A walk through the changes to a minibinder for a chagasin family inhibitor

The starting design is a 74-residue minibinder with four helices, modelled against a chagasin family peptidase inhibitor I42 from Calidithermus. Every structure and every effect on binding described here is computed, and none has been measured.

Target sequence: MSKVLTDADHDREVELRPGEELELRLKENPTTGYRWSLEAPDPALLQLLEDDFALAPGGAIGAGGERIFRFRAQAPGQLTLRLRHWQAWSGESSVERHFRLHLRVA

Starting design: SLKEIIEEMVEATLKVMEKNGYSPKEGKELLSKFIEWGQGDIILTYYKRAKKEKKPEILEKFMSEYIENYRKAQ

Computed backbone of the complex, before any changes:
């Protein structure tokens, strides 16, 4: 069974069981140059399965879409999943938003 | 093949770079930077949509707007 979380779930505590999948969908309009980038979690606790961009249905260029991350919980433990929304051509100073989840695998 | 699709995407994107005023050399250099900055999957996604729908303007409009925003940030 997988849990699906979005931008609205920032800073939430989330419980997972080993083997359970987590899907995170964050809004992204790549025409602006901004994208969500993941701070890699310890793969012994949480395995990254997918990091892809999906266009909004209907395909309007300015509408953008979602950056989709999928993970699998591997072992009991706690971690903070961290992501940043930034513009690579402007560097670290362009970080305009952080997203985090407090994960407990039990 | 994934290699063939990526090569096709690069060719299509370079044509859009030329339409946006870049020489072939300048377009190649800028596209390489966009890919190094992690935008390759995004460009590929738009290329695949344009190809599936047989609407090349999907890629052209995305790249033109992306280039414009890049220029504004410089």
């Amino acid at each position: 069974m997988s849990k699906v979380l979005t931008d609205a779930d920032h800073d939430r505590e989330v419980e997972l069981r080993p083997g359970e999948e987590l899907e995170l969908r964050l809004k992204e309009n790549p025409t602006t140059g901004y994208r969500w980038s993941l701070e890699a979690p310890d793969p012994a606790l949480l395995q990254l399965l997918e990091d892809d961009f999906a266009l909004a249905p209907g395909g309007a260029i300015g509408a953008g879409g979602e950056r989709i991350f999928r993970f699998r919980a591997q072992a009991p433990g706690q971690l903070t999943l961290r992501l940043r929304h930034w513009q690579a051509w402007s560097g670290e100073s362009s970080v305009e938003r952080h997203f985090r989840l407090h994960l407990r695998v039990a | 093949s994934l290699k063939e699709i990526i090569e096709e995407m690069v060719e299509a994107t370079l044509k859009v770079m030329e339409k946006n005023g870049y020489s072939p050399k300048e377009g190649k250099e800028l596209l390489s930077k966009f890919i190094e900055w992690g935008q390759g999957d995004i460009i590929l996604t738009y290329y695949k949509r344009a190809k599936k729908e047989k609407k090349p303007e999907i890629l052209e409009k995305f790249m033109s707007e992306y280039i414009e925003n890049y220029r504004k940030a410089q």

The binder sits mainly on its third and fourth helices. Helix 3 covers target P30, F53 and L55, and its D41 forms a salt bridge with target R67. Helix 4 runs across target I61, P30, T31, G33 and W89. From helix 2, binder W37 rests on target A88 and W89, while the backbone of the next residue, G38, hydrogen-bonds to target R35. Each variant changes only the binder and is compared with the current lead, the best design so far.

The first variant is F62->S, in helix 4, where the phenylalanine lies against target P30 and T31. The change is predicted to be harmless but no help, so the starting design remains the current lead. Serine only grazes target T31 and I61, and binder Y46 picks up a contact with target T31, which may partly make up for the missing ring.

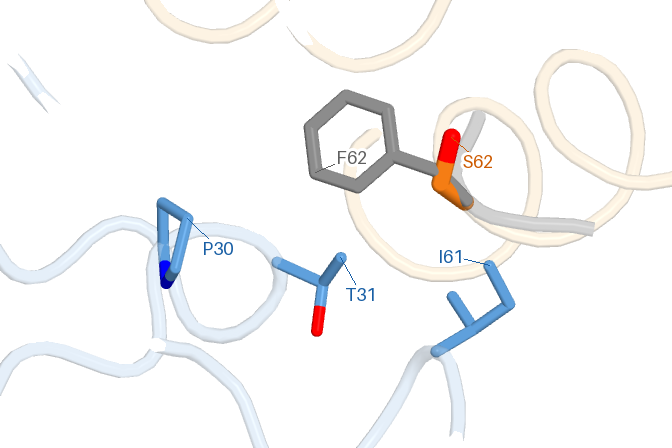
F62->S is shown with the old side chain in gray, the new one in orange, and target P30, T31 and I61 in blue. Throughout, dashed lines are the polar contacts of just the one model drawn; the text counts only contacts that most of the models share.

The next variant combines Y46->A, R49->H, Y66->F and Y70->T. In helix 3, Y46 and R49 touch target L55. In helix 4, Y66 meets target T31, G33 and W89, and Y70 also leans on that tryptophan. The calculation strongly disfavors the set, and it is dropped. No reliable bound arrangement emerges. Losing the rings at 46 and 70 could weaken two patches at once, but no single change can be blamed.

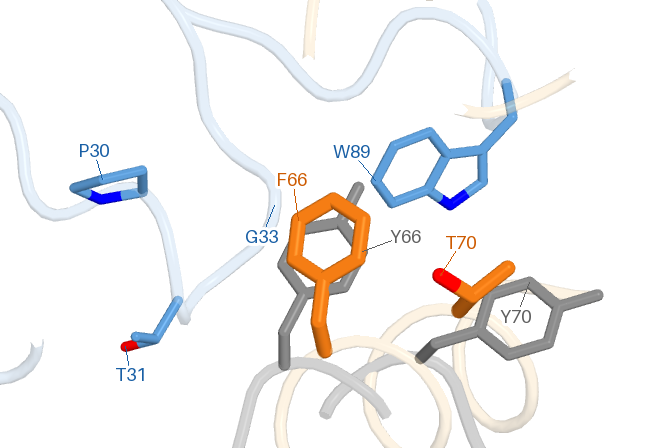
Y66->F and Y70->T are shown with target P30, T31, G33 and W89.

R49->M alone replaces the helix 3 arginine that lies on target L55. The calculation is indifferent, and the current lead stands. Methionine keeps that contact, while binder D41 comes near the like charge of target D51. The arginine probably contributes through its carbon chain more than its charge.

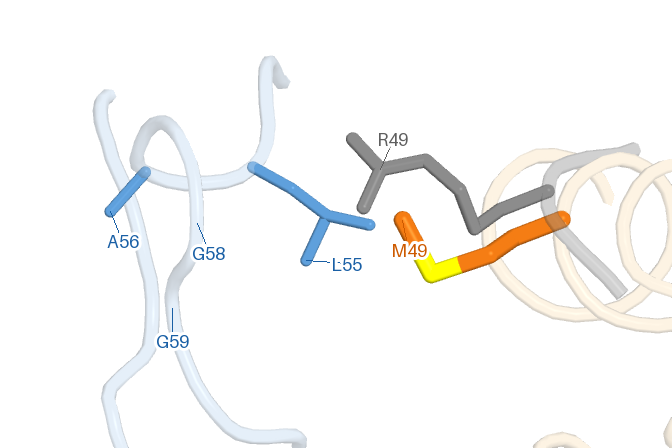
R49->M is shown beside target L55, A56, G58 and G59.

R49->L puts a branched side chain in place of the same arginine on target L55. It too is predicted to be harmless, without a gain, and is not kept. Leucine still touches target L55, which suggests that this contact accepts several shapes.

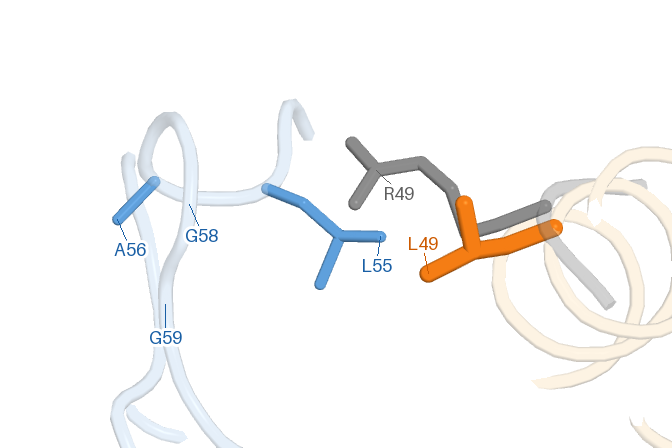
R49->L appears with target L55, A56, G58 and G59.

Another variant joins F34->I, Q39->N, E65->M and Y66->K. F34 in helix 2 has no steady target contact, and Q39 in helix 3 only brushes target G33 and R35. E65 hydrogen-bonds to target T31, and Y66 lies across target T31, G33 and W89. Together the changes are predicted to be very harmful and are discarded. The binder cannot be placed with confidence. A charged lysine in a site suited to a ring is one plausible cause.

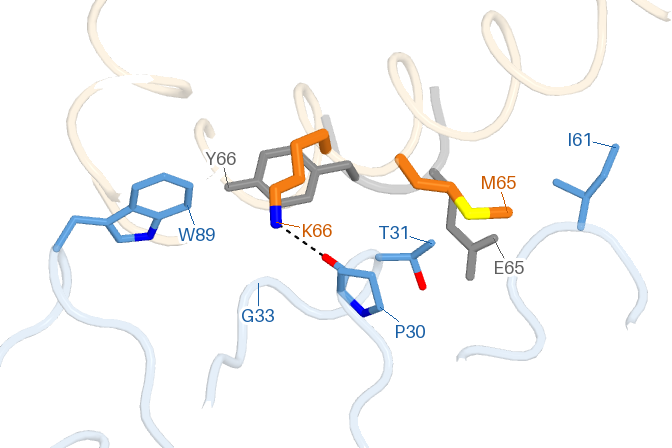
Y66->K and E65->M are drawn with target P30, T31, G33, I61 and W89.

K61->L, E65->Y, Y70->N and Q74->E alter helix 4 and the tail. K61 touches target I61, E65 bonds to target T31, Y70 rests on target W89, and Q74 has no regular partner. This variant is strongly disfavored by the calculation and is set aside. Its placement is too uncertain to read contacts from, though losing the ring at 70 or crowding position 65 might matter.

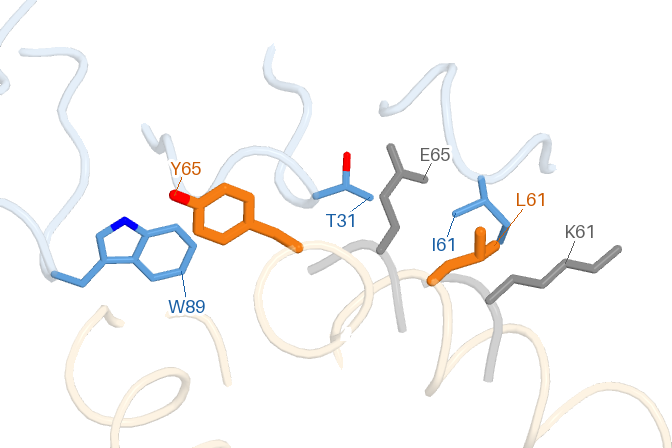
E65->Y and K61->L are shown near target T31, I61 and W89, with the variant laid onto the earlier design's pose.

D41->F replaces the helix 3 aspartate that pairs with target R67 and sits near the negative target D52. The change is predicted to be harmful, so D41 stays. The model finds no dependable pose. Since this change stands alone, the salt bridge seems worth the nearby repulsion, although the bulky ring may also fit poorly among charged groups.

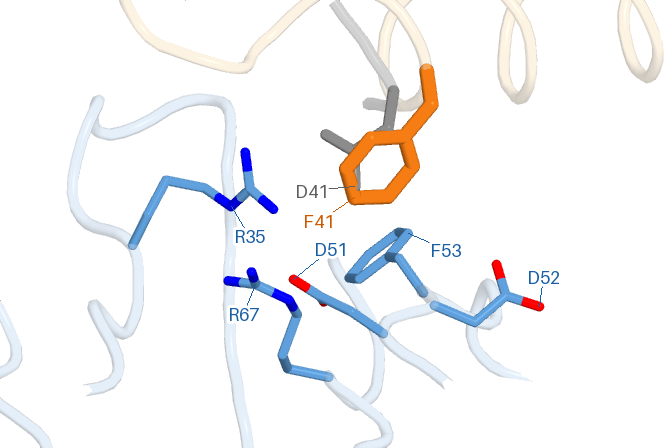
D41->F is shown among target R35, D51, D52, F53 and R67.

I42->M and Y70->D come as a pair. I42 in helix 3 sits on target P30 and F53, and Y70 on target W89. The calculation disfavors the pair heavily, and neither is kept. Again the binding geometry is unresolved. Every variant that removes Y70 fares badly, hinting that its ring matters, but each carries other changes too.

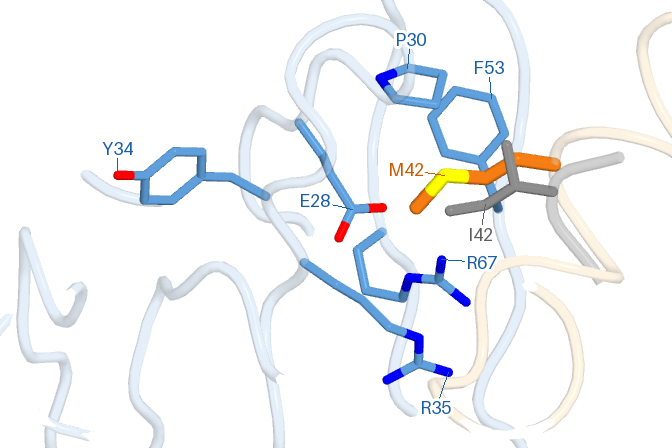
I42->M is drawn with target E28, P30, Y34, R35, F53 and R67.

Y66->F now appears alone, taking the hydroxyl off the ring that touches target T31, G33 and W89. It is favored by the calculation and becomes the current lead. F66 keeps target T31 and W89, and binder F34 now reaches that tryptophan too. Binder E65 loses its hydrogen bond to target T31, and binder A73 its packing on target W89. A wholly nonpolar ring probably settles better here. This same change was in the second variant, so a poor combination can conceal a useful member.

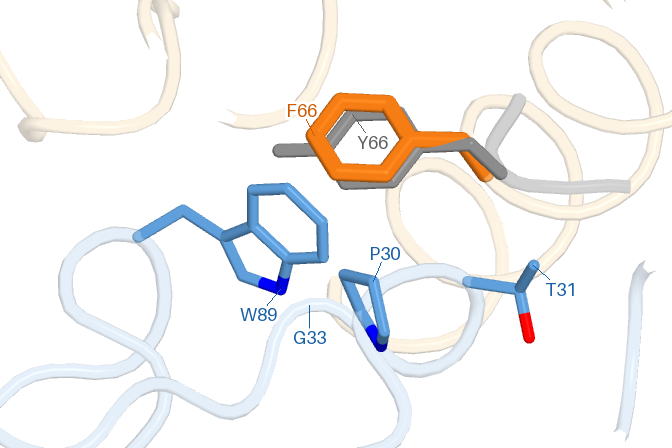
Y66->F is shown against target P30, T31, G33 and W89.

Built on that lead, the next variant adds K25->E and Q39->F. K25 in helix 2 makes no steady contact, while Q39 now hydrogen-bonds to the backbone of target G33. The pair is predicted to be helpful, and both are carried forward. F39 lies against target G33 and W89, binder D41 gains a hydrogen bond to the backbone of target F53, and E25 stays out of the interface. Another ring beside the tryptophan is the likelier explanation, but neither change is tested alone.

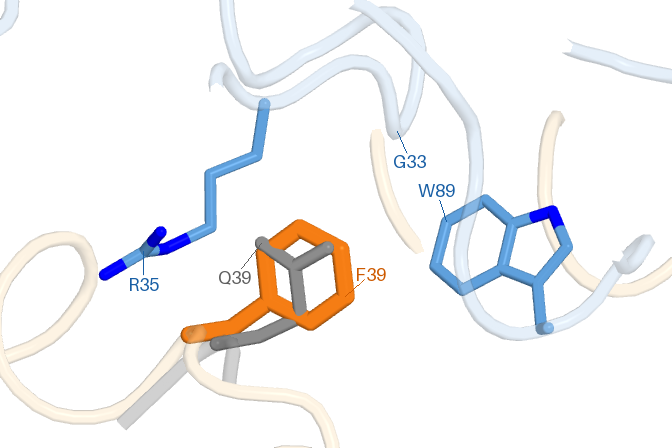
Q39->F appears with target G33, R35 and W89.

K15->E reverses a charge in helix 1, at a residue with no steady target contact. The predicted effect is neutral, and the current lead is unchanged. E15 finds no partner either, although binder I42 now touches target R35. The position is probably too remote for its charge to count.

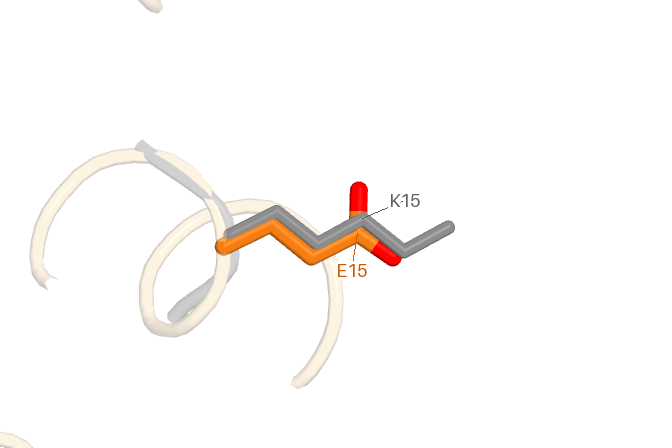
K15->E is shown with no target residue close enough to be drawn.

I42->A, Y47->F and R49->Q in helix 3 come with E57->V in helix 4. I42 contacts target P30 and F53, R49 contacts target L55, and the other two have no lasting partner. The calculation favors this variant, which becomes the current lead with all four changes. A42 and Q49 keep the old partners, F47 stays clear, and V57 skims target I61. Binder F39 gains contact with target R35. Binder D41 loses its backbone bond and nears target D51, while forming salt bridges with target R35 and R67. The smaller alanine may let helix 3 sit more comfortably, but the credit cannot be divided.

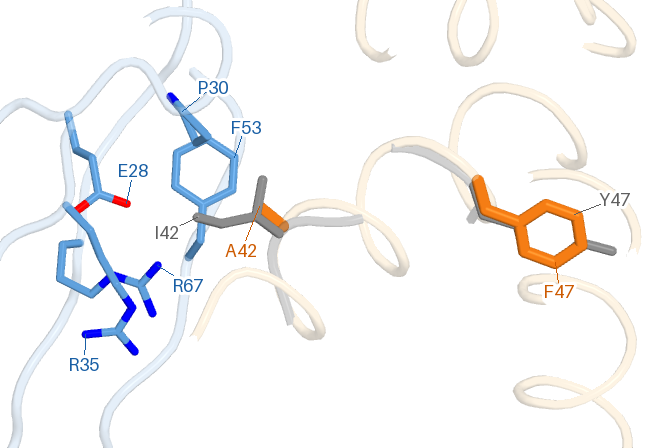
I42->A and Y47->F are shown with target E28, P30, R35, F53 and R67.

The following variant carries F34->L, D41->E, Y46->F and F66->L. In the current lead F34 touches target W89, D41 bridges the two target arginines, Y46 covers target F53 and L55, and F66 meets target T31 and W89. The set is predicted to be harmful and is not adopted. Most contacts survive, including both salt bridges, and binder F39 adds target P30, but L66 loses target T31. Two leucines may enclose the tryptophan less well than two rings, though the contacts explain little here.

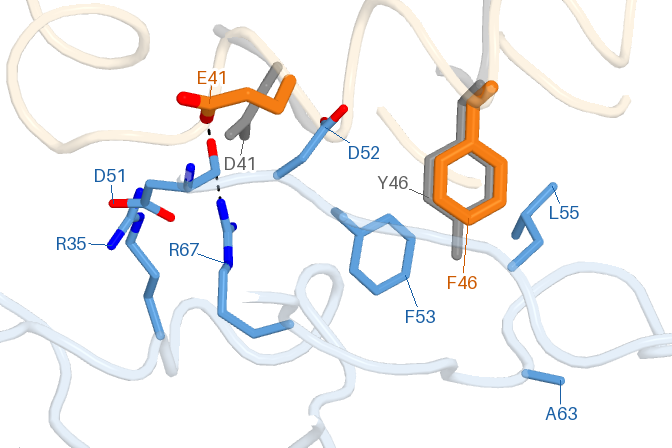
D41->E and Y46->F are drawn with target R35, D51, D52, F53, L55 and R67.

F34->L is next combined with D41->A, F62->M and Q74->E. F34 rests on target W89, D41 pairs with target R35 and R67, F62 covers target P30 and T31, and Q74 just reaches target W89. The calculation strongly disfavors this variant, leaving the current lead in place. A41 touches target D52 but makes no salt bridge, L34 and E74 have no steady contact, and M62 keeps only target T31. New packing by binder F39, E65 and A73 apparently cannot compensate. The lost charge pairing is a reasonable suspect, in keeping with D41->F.

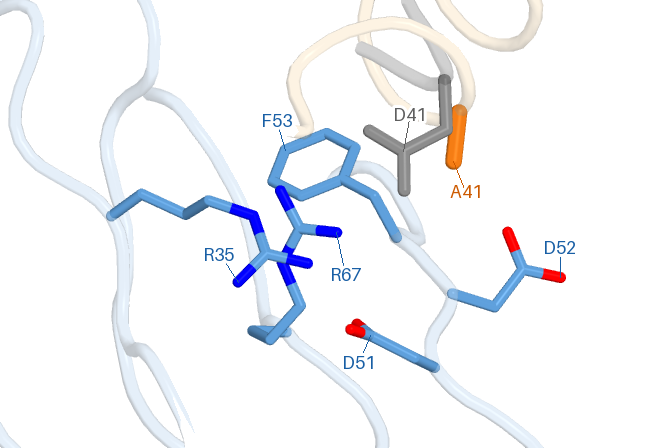
D41->A is shown among target R35, D51, D52, F53 and R67.

Another variant groups F34->L with F62->I, N69->D and A73->S. F34 lies on target W89 and F62 on target P30 and T31. Farther along helix 4, N69 hydrogen-bonds to the backbone of target T31 and touches target T32, while A73 grazes target Q87, W89 and S90. These changes are predicted to be very harmful and are dropped. L34 keeps its contact, but I62 loses target P30, and both D69 and binder T45 lack their former bonds to the target backbone. Gains include hydrogen bonds from S73 to target W89 and from binder E65 to target T31. Aspartate cannot donate a hydrogen bond as asparagine does, which may explain part of the loss.

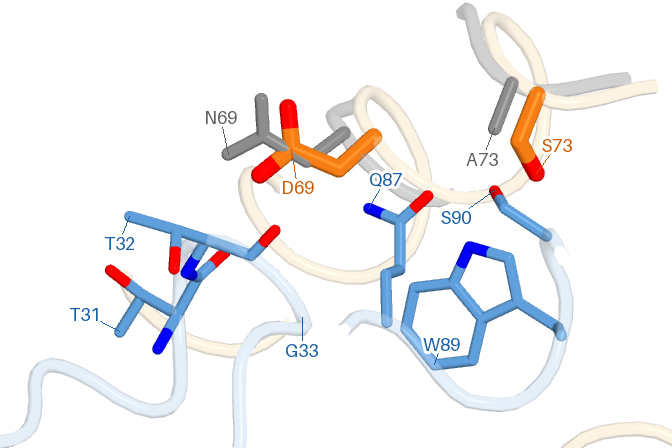
N69->D and A73->S appear with target T31, T32, G33, Q87, W89 and S90.

Y46->I and N69->L replace the ring on target F53 and L55 and the amide bonded to target T31. The pair is strongly disfavored by the calculation and is not kept. There is no trustworthy pose to inspect. Leucine cannot make the amide's hydrogen bond, and isoleucine covers less surface than tyrosine, so either or both could be responsible.

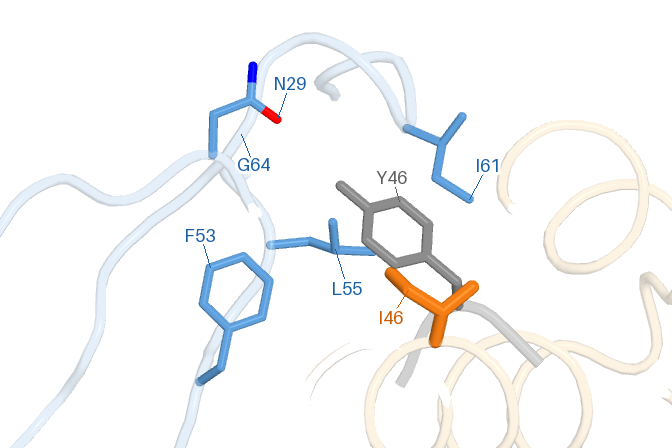
Y46->I is shown with target N29, F53, L55, I61 and G64.

The best design overall carries K25->E, Q39->F, I42->A, Y47->F, R49->Q, E57->V and Y66->F. The calculation favors it greatly over the start and models its interface with confidence.

Final design: SLKEIIEEMVEATLKVMEKNGYSPEEGKELLSKFIEWGFGDAILTYFKQAKKEKKPVILEKFMSEFIENYRKAQ

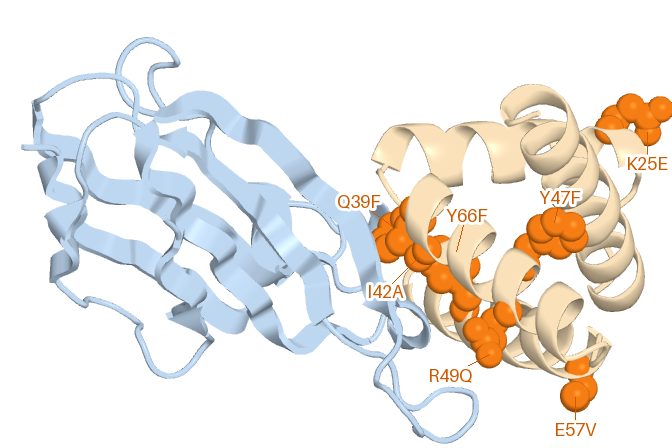
The whole final complex shows the target in pale blue and the binder in pale orange, with side chains that differ from the start as orange spheres.

For this target, the predictions favor a binder that gathers aromatic rings around target W89, here F34, W37, F39, F66 and Y70, with phenylalanine preferred to tyrosine at 66. They favor an acidic side chain at binder position 41, facing target R35 and R67. On the nonpolar patch of target P30, F53 and L55, the favored design places a small A42, a T45 that also bonds to the backbone of target F53, and an aromatic Y46. Binder G38 and N69 add hydrogen bonds to target R35 and T31, while binder I58 and K61 cover target I61.

Binder position 49 accepts several side chains that reach target L55, and position 62 tolerates serine, at least in the starting design. The predictions argue against replacing the acid at 41 with a nonpolar residue. With less certainty, because those changes came in groups, they also argue against removing the rings at 34, 46, 66 and 70 or the hydrogen-bond donor at 69.